# Side-chain changes in an antibody against an Enterococcus rhodanese domain

The target is a rhodanese domain-containing protein from Enterococcus, possibly one domain of a longer chain.

Target sequence: MFESISTPDFETLYTNKELNVIDIRETNSYLQGHLAHSISLPVTVLPNMLQKLNKAKTYHIISYSGRRSEVIASFMATKGFHAVHVIGGIKQLSKDF

The binder is an antibody Fv with this starting sequence: VH: EVQLLESGGGLVQPGGSLRLSCAASGFTFSSSYMSWVRQAPGKGLEWVSSIRRDSGFIYYADSVKGRFTISRDNSKNTLYLQMNSLRAEDTAVYYCARLPGLFVTPNDDAGVWGQGTTVTVSS VL: QAVLTQPASLSASPGASASLTCTLRSGIDVGRYDIYWYQQKPGSPPQYLLRYHSDSDKQQGSGVPSRFSGSKDASANAGILLISGLQSEDEADYYCMIVLNNRAVFGGGTKLTVL

The site spans three mostly helix-and-loop stretches of the target: Glu11 to Asn20, Tyr30 to His37, and Ile90 to the terminal Phe97. Binder residues are marked VH or VL, and numbering runs sequentially along each chain. All structures and binding outcomes here come from computation, and none has been measured.

## Step 1: VH Phe103→Trp

VH Phe103, in CDR-H3, rests against the target's Gly33, His34, Ile90, Ser94 and Phe97. What does a larger tryptophan do here?

It makes a far better predicted binder, which becomes the current lead. The indole keeps target Gly33, His34 and Ile90 and trades Ser94 and Phe97 for Leu35. Its broader ring probably fills this hollow more completely.

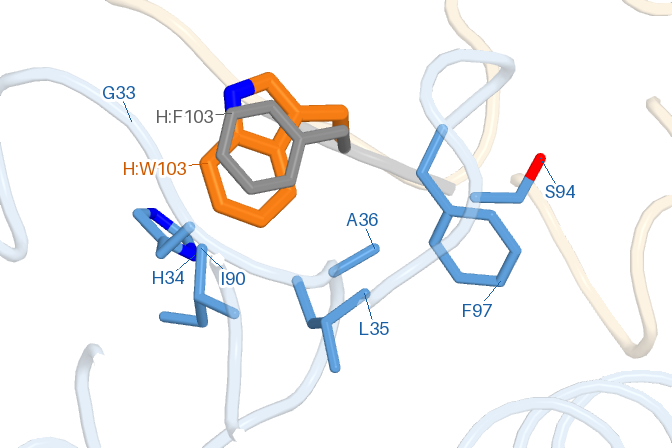
VH Phe103→Trp, with the old side chain gray, the new one orange, and target residues including His34, Leu35 and Ile90 blue. Only one of the repeated predictions is pictured each time, with dashes for its possible hydrogen bonds; a bond that most other predictions lack is treated as absent in the text.

## Step 2: VH Asp54→Arg and VH Trp103→Phe

VH Asp54, in CDR-H2, lies near the like-charged target Asp96, while VH Trp103 touches target Gly33 through Leu35 and Ile90. What if the charge is reversed and phenylalanine returns?

Predicted binding is far poorer, and the lead stands. The antibody cannot be placed reliably. Undoing step 1 could explain the drop, leaving the arginine's effect unknown.

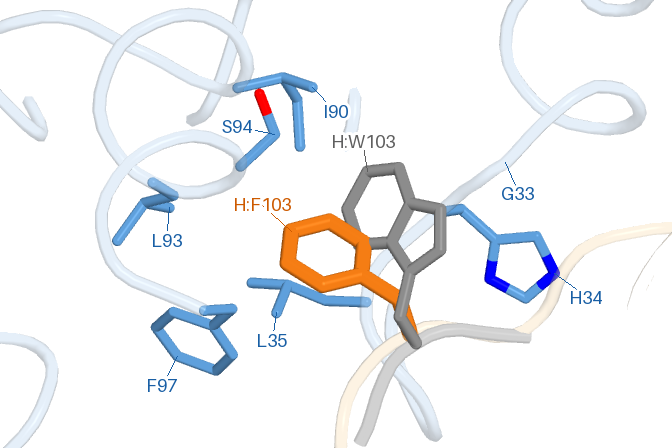
VH Trp103→Phe among target residues including His34, Leu35, Ile90 and Leu93.

## Step 3: VH Trp103→Phe and VH Val104→Pro

Next to the tryptophan in its hollow, VH Val104 touches target His34 and Ala36 and shares a backbone hydrogen bond with His34. How do phenylalanine and proline fare in their places?

This is a far poorer predicted binder, with no dependable pose. Proline lacks an amide hydrogen and could disrupt backbone pairing, though losing the tryptophan may be explanation enough.

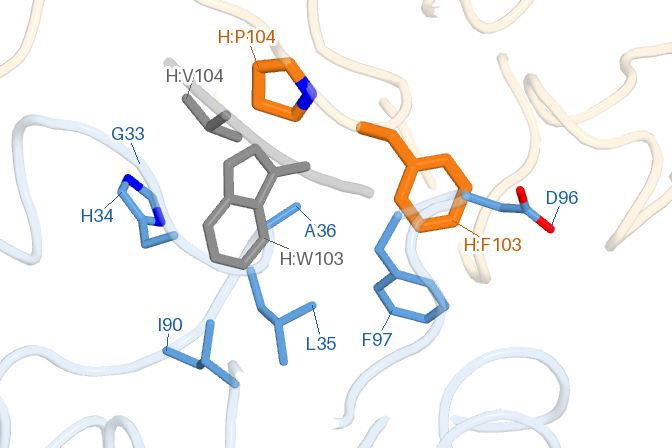
VH Trp103→Phe and VH Val104→Pro laid onto the earlier pose, near target His34, Ala36 and Ile90.

## Step 4: VH Gly101→Leu and VH Val104→Trp

VH Gly101 has no lasting target contact, whereas VH Val104 lies along target His34 and Ala36. What happens when both CDR-H3 positions grow?

The result is a far poorer predicted binder whose placement is uncertain. Leucine may restrict the loop's shape, or tryptophan may crowd the backbone pairing.

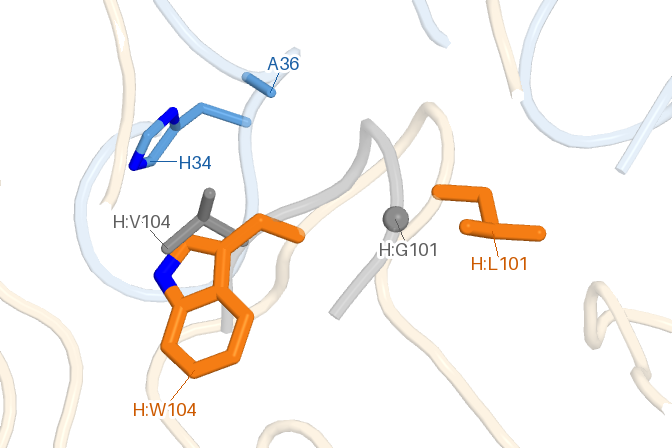
VH Gly101→Leu and VH Val104→Trp with target His34 and Ala36.

## Step 5: VH Arg52→Pro

In CDR-H2, VH Arg52 forms a salt bridge with target Glu11 and leans on Asp96 and Phe97. How does proline compare?

It gives a poorer predicted binder. Proline still touches target Asp96 and Phe97, and VH Trp103 picks up target Ser94, but the salt bridge disappears. That lost charge pair is the likely cost.

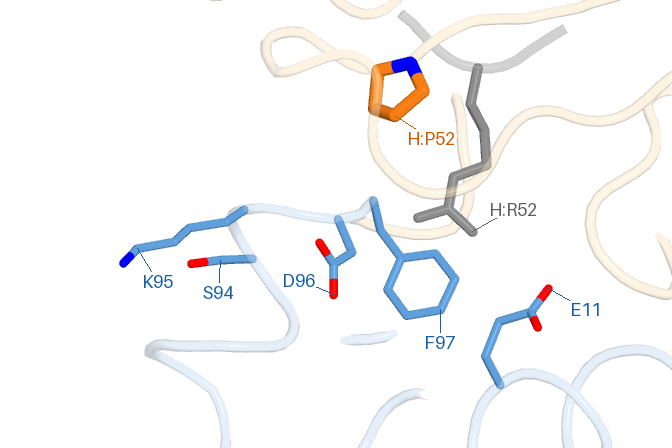
VH Arg52→Pro near target Glu11, Asp96 and Phe97.

## Step 6: VH Trp103→Gln and VL Leu100→Arg

VH Trp103 sits against target Leu35 and Ile90, while VL Leu100, in CDR-L3, only grazes target Glu18. What comes of making both polar?

The pair yields a far poorer predicted binder, with no trustworthy geometry. Glutamine is probably a weak substitute for a broad ring in a partly hydrophobic hollow, although the arginine may also contribute.

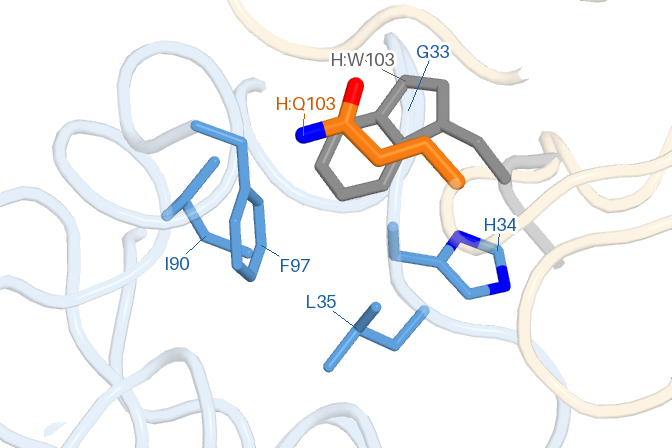
VH Trp103→Gln beside target His34, Leu35 and Ile90.

## Step 7: VH Arg53→Gln and VL Val99→Thr

VH Arg53 touches target Lys95 and forms a salt bridge with Asp96. VL Val99 hydrogen-bonds to target His37 through its backbone. What do neutral, polar replacements do?

Predicted binding is about the same, so neither is kept. The glutamine lets go of the target, while the threonine adds a hydrogen bond to His37 and VL Asn101 gains one to the target's Glu18 backbone. Gains and losses may cancel.

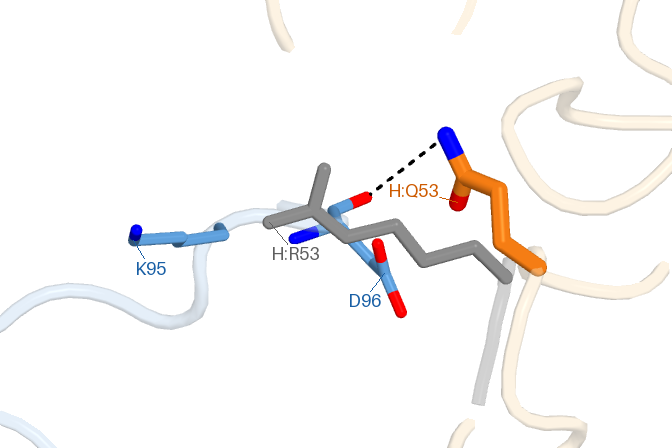
VH Arg53→Gln with target Lys95 and Asp96.

## Step 8: VL Arg32→His

From CDR-L1, VL Arg32 hydrogen-bonds to target Asn20 and the backbones of Leu19 and His37. What happens with histidine instead?

The design becomes a poorer predicted binder. Histidine merely brushes target His37, apparently lacking the reach and the spread of donors that let arginine link these stretches.

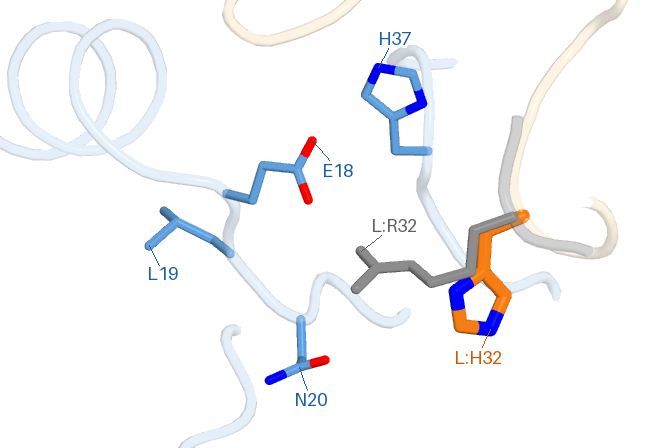
VL Arg32→His with target Glu18, Leu19, Asn20 and His37.

## Step 9: VH Phe57→Gln

VH Phe57, in CDR-H2, skims the target helix at Glu11 and Thr12. Does swapping its ring for an amide matter?

Predicted binding hardly moves, and the lead is unchanged. Glutamine makes only faint contact with target Thr15, suggesting a peripheral position.

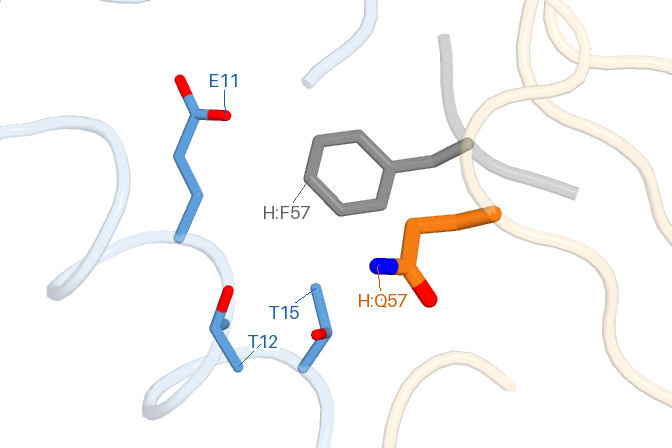
VH Phe57→Gln near target Glu11, Thr12 and Thr15.

## Step 10: VH Pro106→Tyr

VH Pro106, in CDR-H3, rests on target Gln32. How does tyrosine fare there?

It produces a poorer predicted binder. Tyrosine meets target Leu31 instead, and VL Arg32 loses its hydrogen bond to the target's His37 backbone. The compact, rigid proline may help keep nearby contacts aligned.

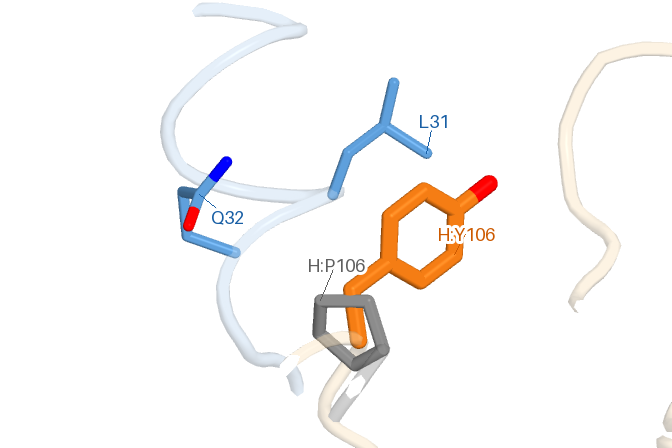
VH Pro106→Tyr with target Leu31 and Gln32.

## Step 11: VH Phe57→Asp and VL Tyr33→Thr

VH Phe57 lightly contacts target Glu11 and Thr12. VL Tyr33, in CDR-L1, hydrogen-bonds to target Glu18 and lies against His37. What if both rings give way to small polar groups?

This variant is a far poorer predicted binder, and its pose shifts. The aspartate has no stable contact, and the threonine scarcely reaches Glu18. VL Asp34 and VL His53 now meet target His37, but VL Arg32 loses its bonds to the target backbone, and VL Val99 its bond to His37. Repulsion from target Glu11, the shorter threonine, or both may drive the shift.

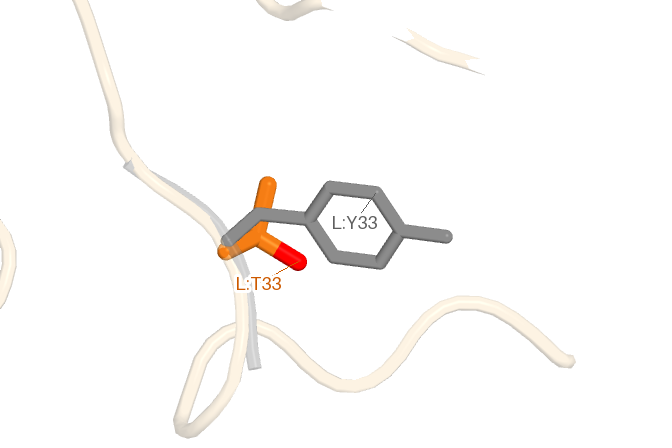
VL Tyr33→Thr, with the old binder laid onto the new pose and no target residue close enough to draw.

## Step 12: VL Asn101→Tyr

VL Asn101, in CDR-L3, hovers at the edge of target Thr15 through Glu18. What does tyrosine do in its place?

It makes a far better predicted binder and joins VH Trp103 in the current lead. The ring settles against target Asn16, Lys17 and Glu18, probably spanning a gap that asparagine leaves open. Even polar loops offer backbone and methylene surfaces for a ring to cover.

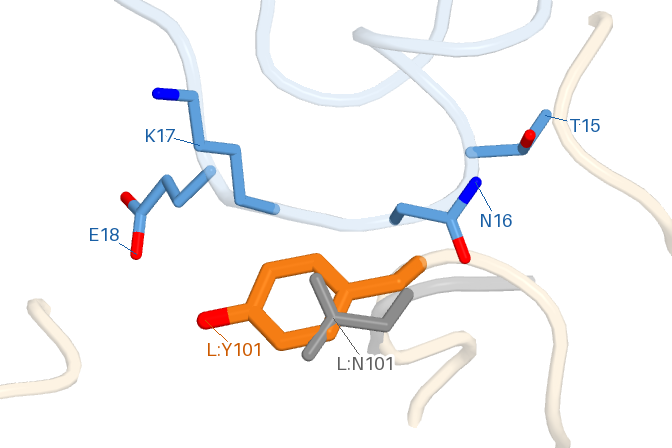
VL Asn101→Tyr with target Thr15, Asn16, Lys17 and Glu18.

## Step 13: VH Asp54→Arg and VL Tyr33→His

VH Asp54 sits near target Asp96, and VL Tyr33 touches target His37 and hydrogen-bonds to Glu18. How do arginine and histidine perform together?

They give a poorer predicted binder. Arginine only grazes target Lys95 and Asp96, forming no salt bridge. Histidine touches and hydrogen-bonds to target His37 but leaves Glu18. Either change could be responsible.

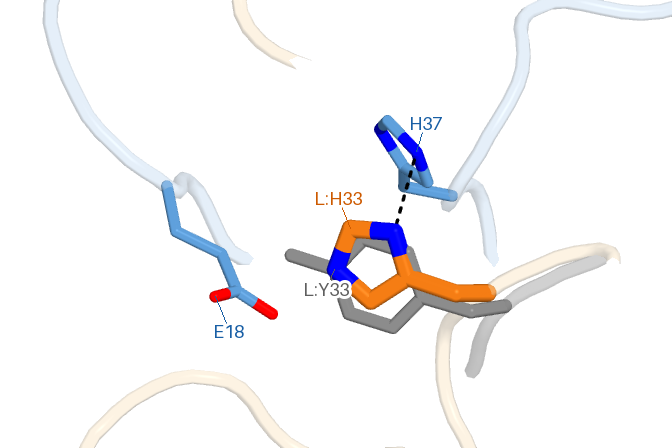
VL Tyr33→His with target Glu18 and His37.

## Step 14: VH Arg52→His and VH Leu102→Tyr

VH Arg52 now forms salt bridges with target Glu11 and Asp96. VH Leu102 nestles against target Tyr14 and Phe97, pairing its backbone with those of Ala36 and Phe97. What follows from putting rings at both positions?

Predicted binding is poorer. Histidine touches only target Phe97, while tyrosine adds Thr15 but drops the backbone bond to Phe97. The missing salt bridges echo step 5, though the tyrosine may share the blame.

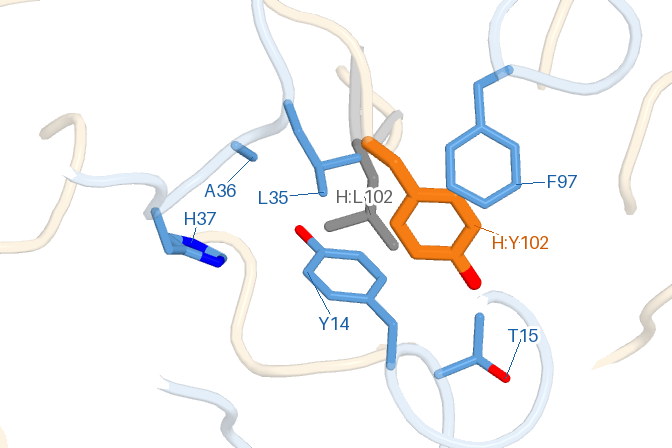
VH Leu102→Tyr near target Tyr14, Thr15, Ala36 and Phe97.

## Step 15: VH Val104→Ile and VL Ser56→Leu

VH Val104 lies along target His34 and Ala36, and VL Ser56, in CDR-L2, just reaches target Leu31. What does extra hydrocarbon at each do?

The result is a better predicted binder, and both changes enter the current lead. Each residue keeps its predecessor's contacts, while VL Arg32 gains contact with target Glu18 and VL Asn102 hydrogen-bonds to target Asn16. The fit may be subtly closer, but the contacts do not reveal which change helps.

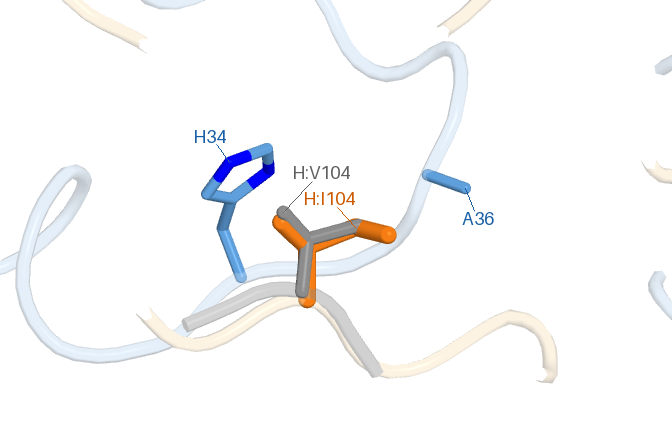
VH Val104→Ile with target His34 and Ala36.

## Step 16: VL Tyr33→Gln

VL Tyr33 still hydrogen-bonds to target Glu18 and leans on His37. What happens when glutamine is the only change?

The two designs are about equal as predicted binders, and tyrosine stays. Glutamine retains just a trace of contact with His37, so the ring and its hydrogen bond seem dispensable in this lead. That cautions against blaming steps 11 and 13 simply on losing tyrosine.

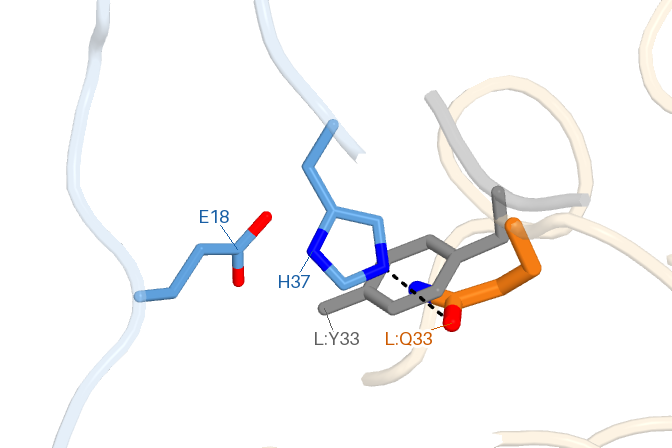
VL Tyr33→Gln with target Glu18 and His37.

## Step 17: VH Gly101→Ser and VL Arg32→Asn

VH Gly101 brushes target Phe97. VL Arg32 has a salt bridge to target Glu18 and hydrogen bonds to Leu19, Asn20 and His37. How do serine and asparagine compare?

Together they make a poorer predicted binder. Serine remains marginal, and asparagine only skims target Glu18 and His37. VH Arg52 and VH Arg53 lose their salt bridges to target Asp96, although VH Arg53 and VH Trp103 find other contacts nearby. Given step 8, losing the VL arginine is the likelier cause.

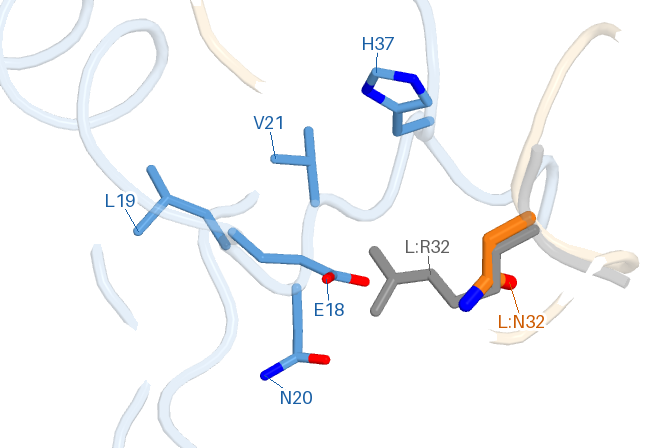
VL Arg32→Asn near target Glu18, Leu19, Asn20 and His37.

## Step 18: VH Trp103→Phe

VH Trp103 now touches target Gly33, His34, Leu35, Ile90 and Lys95. How does phenylalanine fare in this setting?

It gives a poorer predicted binder, so tryptophan stays. The smaller ring trades target Lys95 for Ser94. VH Arg53 turns to target Lys95 and VL Asn102 gains contact with target Thr15, but the salt bridges to Asp96 vanish. Ring size may affect how CDR-H2 sits as well as how the hollow is filled.

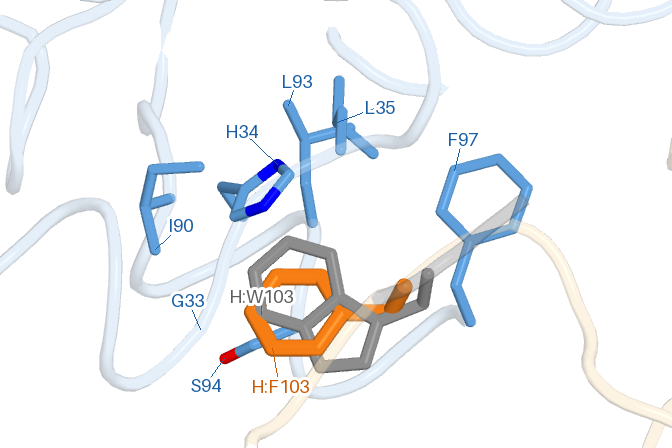
VH Trp103→Phe near target His34, Leu35, Ile90 and Ser94.

## What this target wants from a binder

The best design overall comes from step 15 and is a far better predicted binder than the start. It carries VH Phe103→Trp, VH Val104→Ile, VL Ser56→Leu and VL Asn101→Tyr.

Final sequence: VH: EVQLLESGGGLVQPGGSLRLSCAASGFTFSSSYMSWVRQAPGKGLEWVSSIRRDSGFIYYADSVKGRFTISRDNSKNTLYLQMNSLRAEDTAVYYCARLPGLWITPNDDAGVWGQGTTVTVSS VL: QAVLTQPASLSASPGASASLTCTLRSGIDVGRYDIYWYQQKPGSPPQYLLRYHSDLDKQQGSGVPSRFSGSKDASANAGILLISGLQSEDEADYYCMIVLYNRAVFGGGTKLTVL

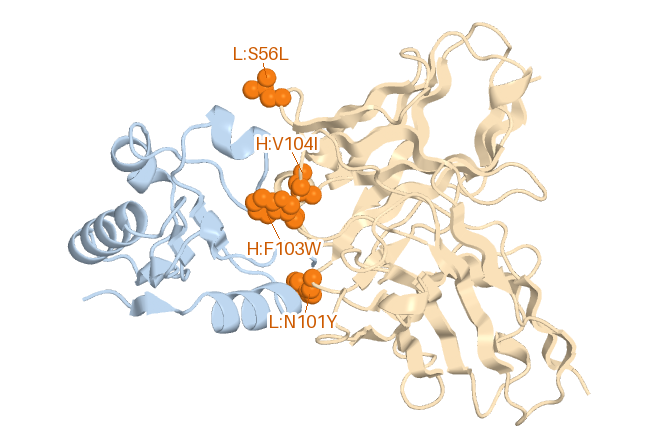
The final complex, with the target pale blue, the binder pale orange, and side chains that differ from the start as orange spheres.

The predictions most clearly favor two large aromatics: tryptophan at VH 103, against target Gly33 through Leu35 and Ile90, and tyrosine at VL 101, across target Asn16 through Glu18. They also favor long, positive arginines at VH 52, facing target Glu11 and Asp96, and at VL 32, linking target Glu18 through Asn20 with His37.

In CDR-H3, the favored design pairs its backbone with the target through aliphatic residues, VH Leu102 and VH Ile104, and keeps VH Gly101 and VH Pro106. Of these, only the proline is tested alone, and the isoleucine shares its credit with VL Leu56. VH 57 and VL 33 each accept glutamine with little predicted effect.

The predictions argue against shrinking VH Trp103, replacing either key arginine with a shorter residue, or putting bulky rings at VH 102, 104 or 106. They also disfavor combining aspartate at VH 57 with threonine at VL 33.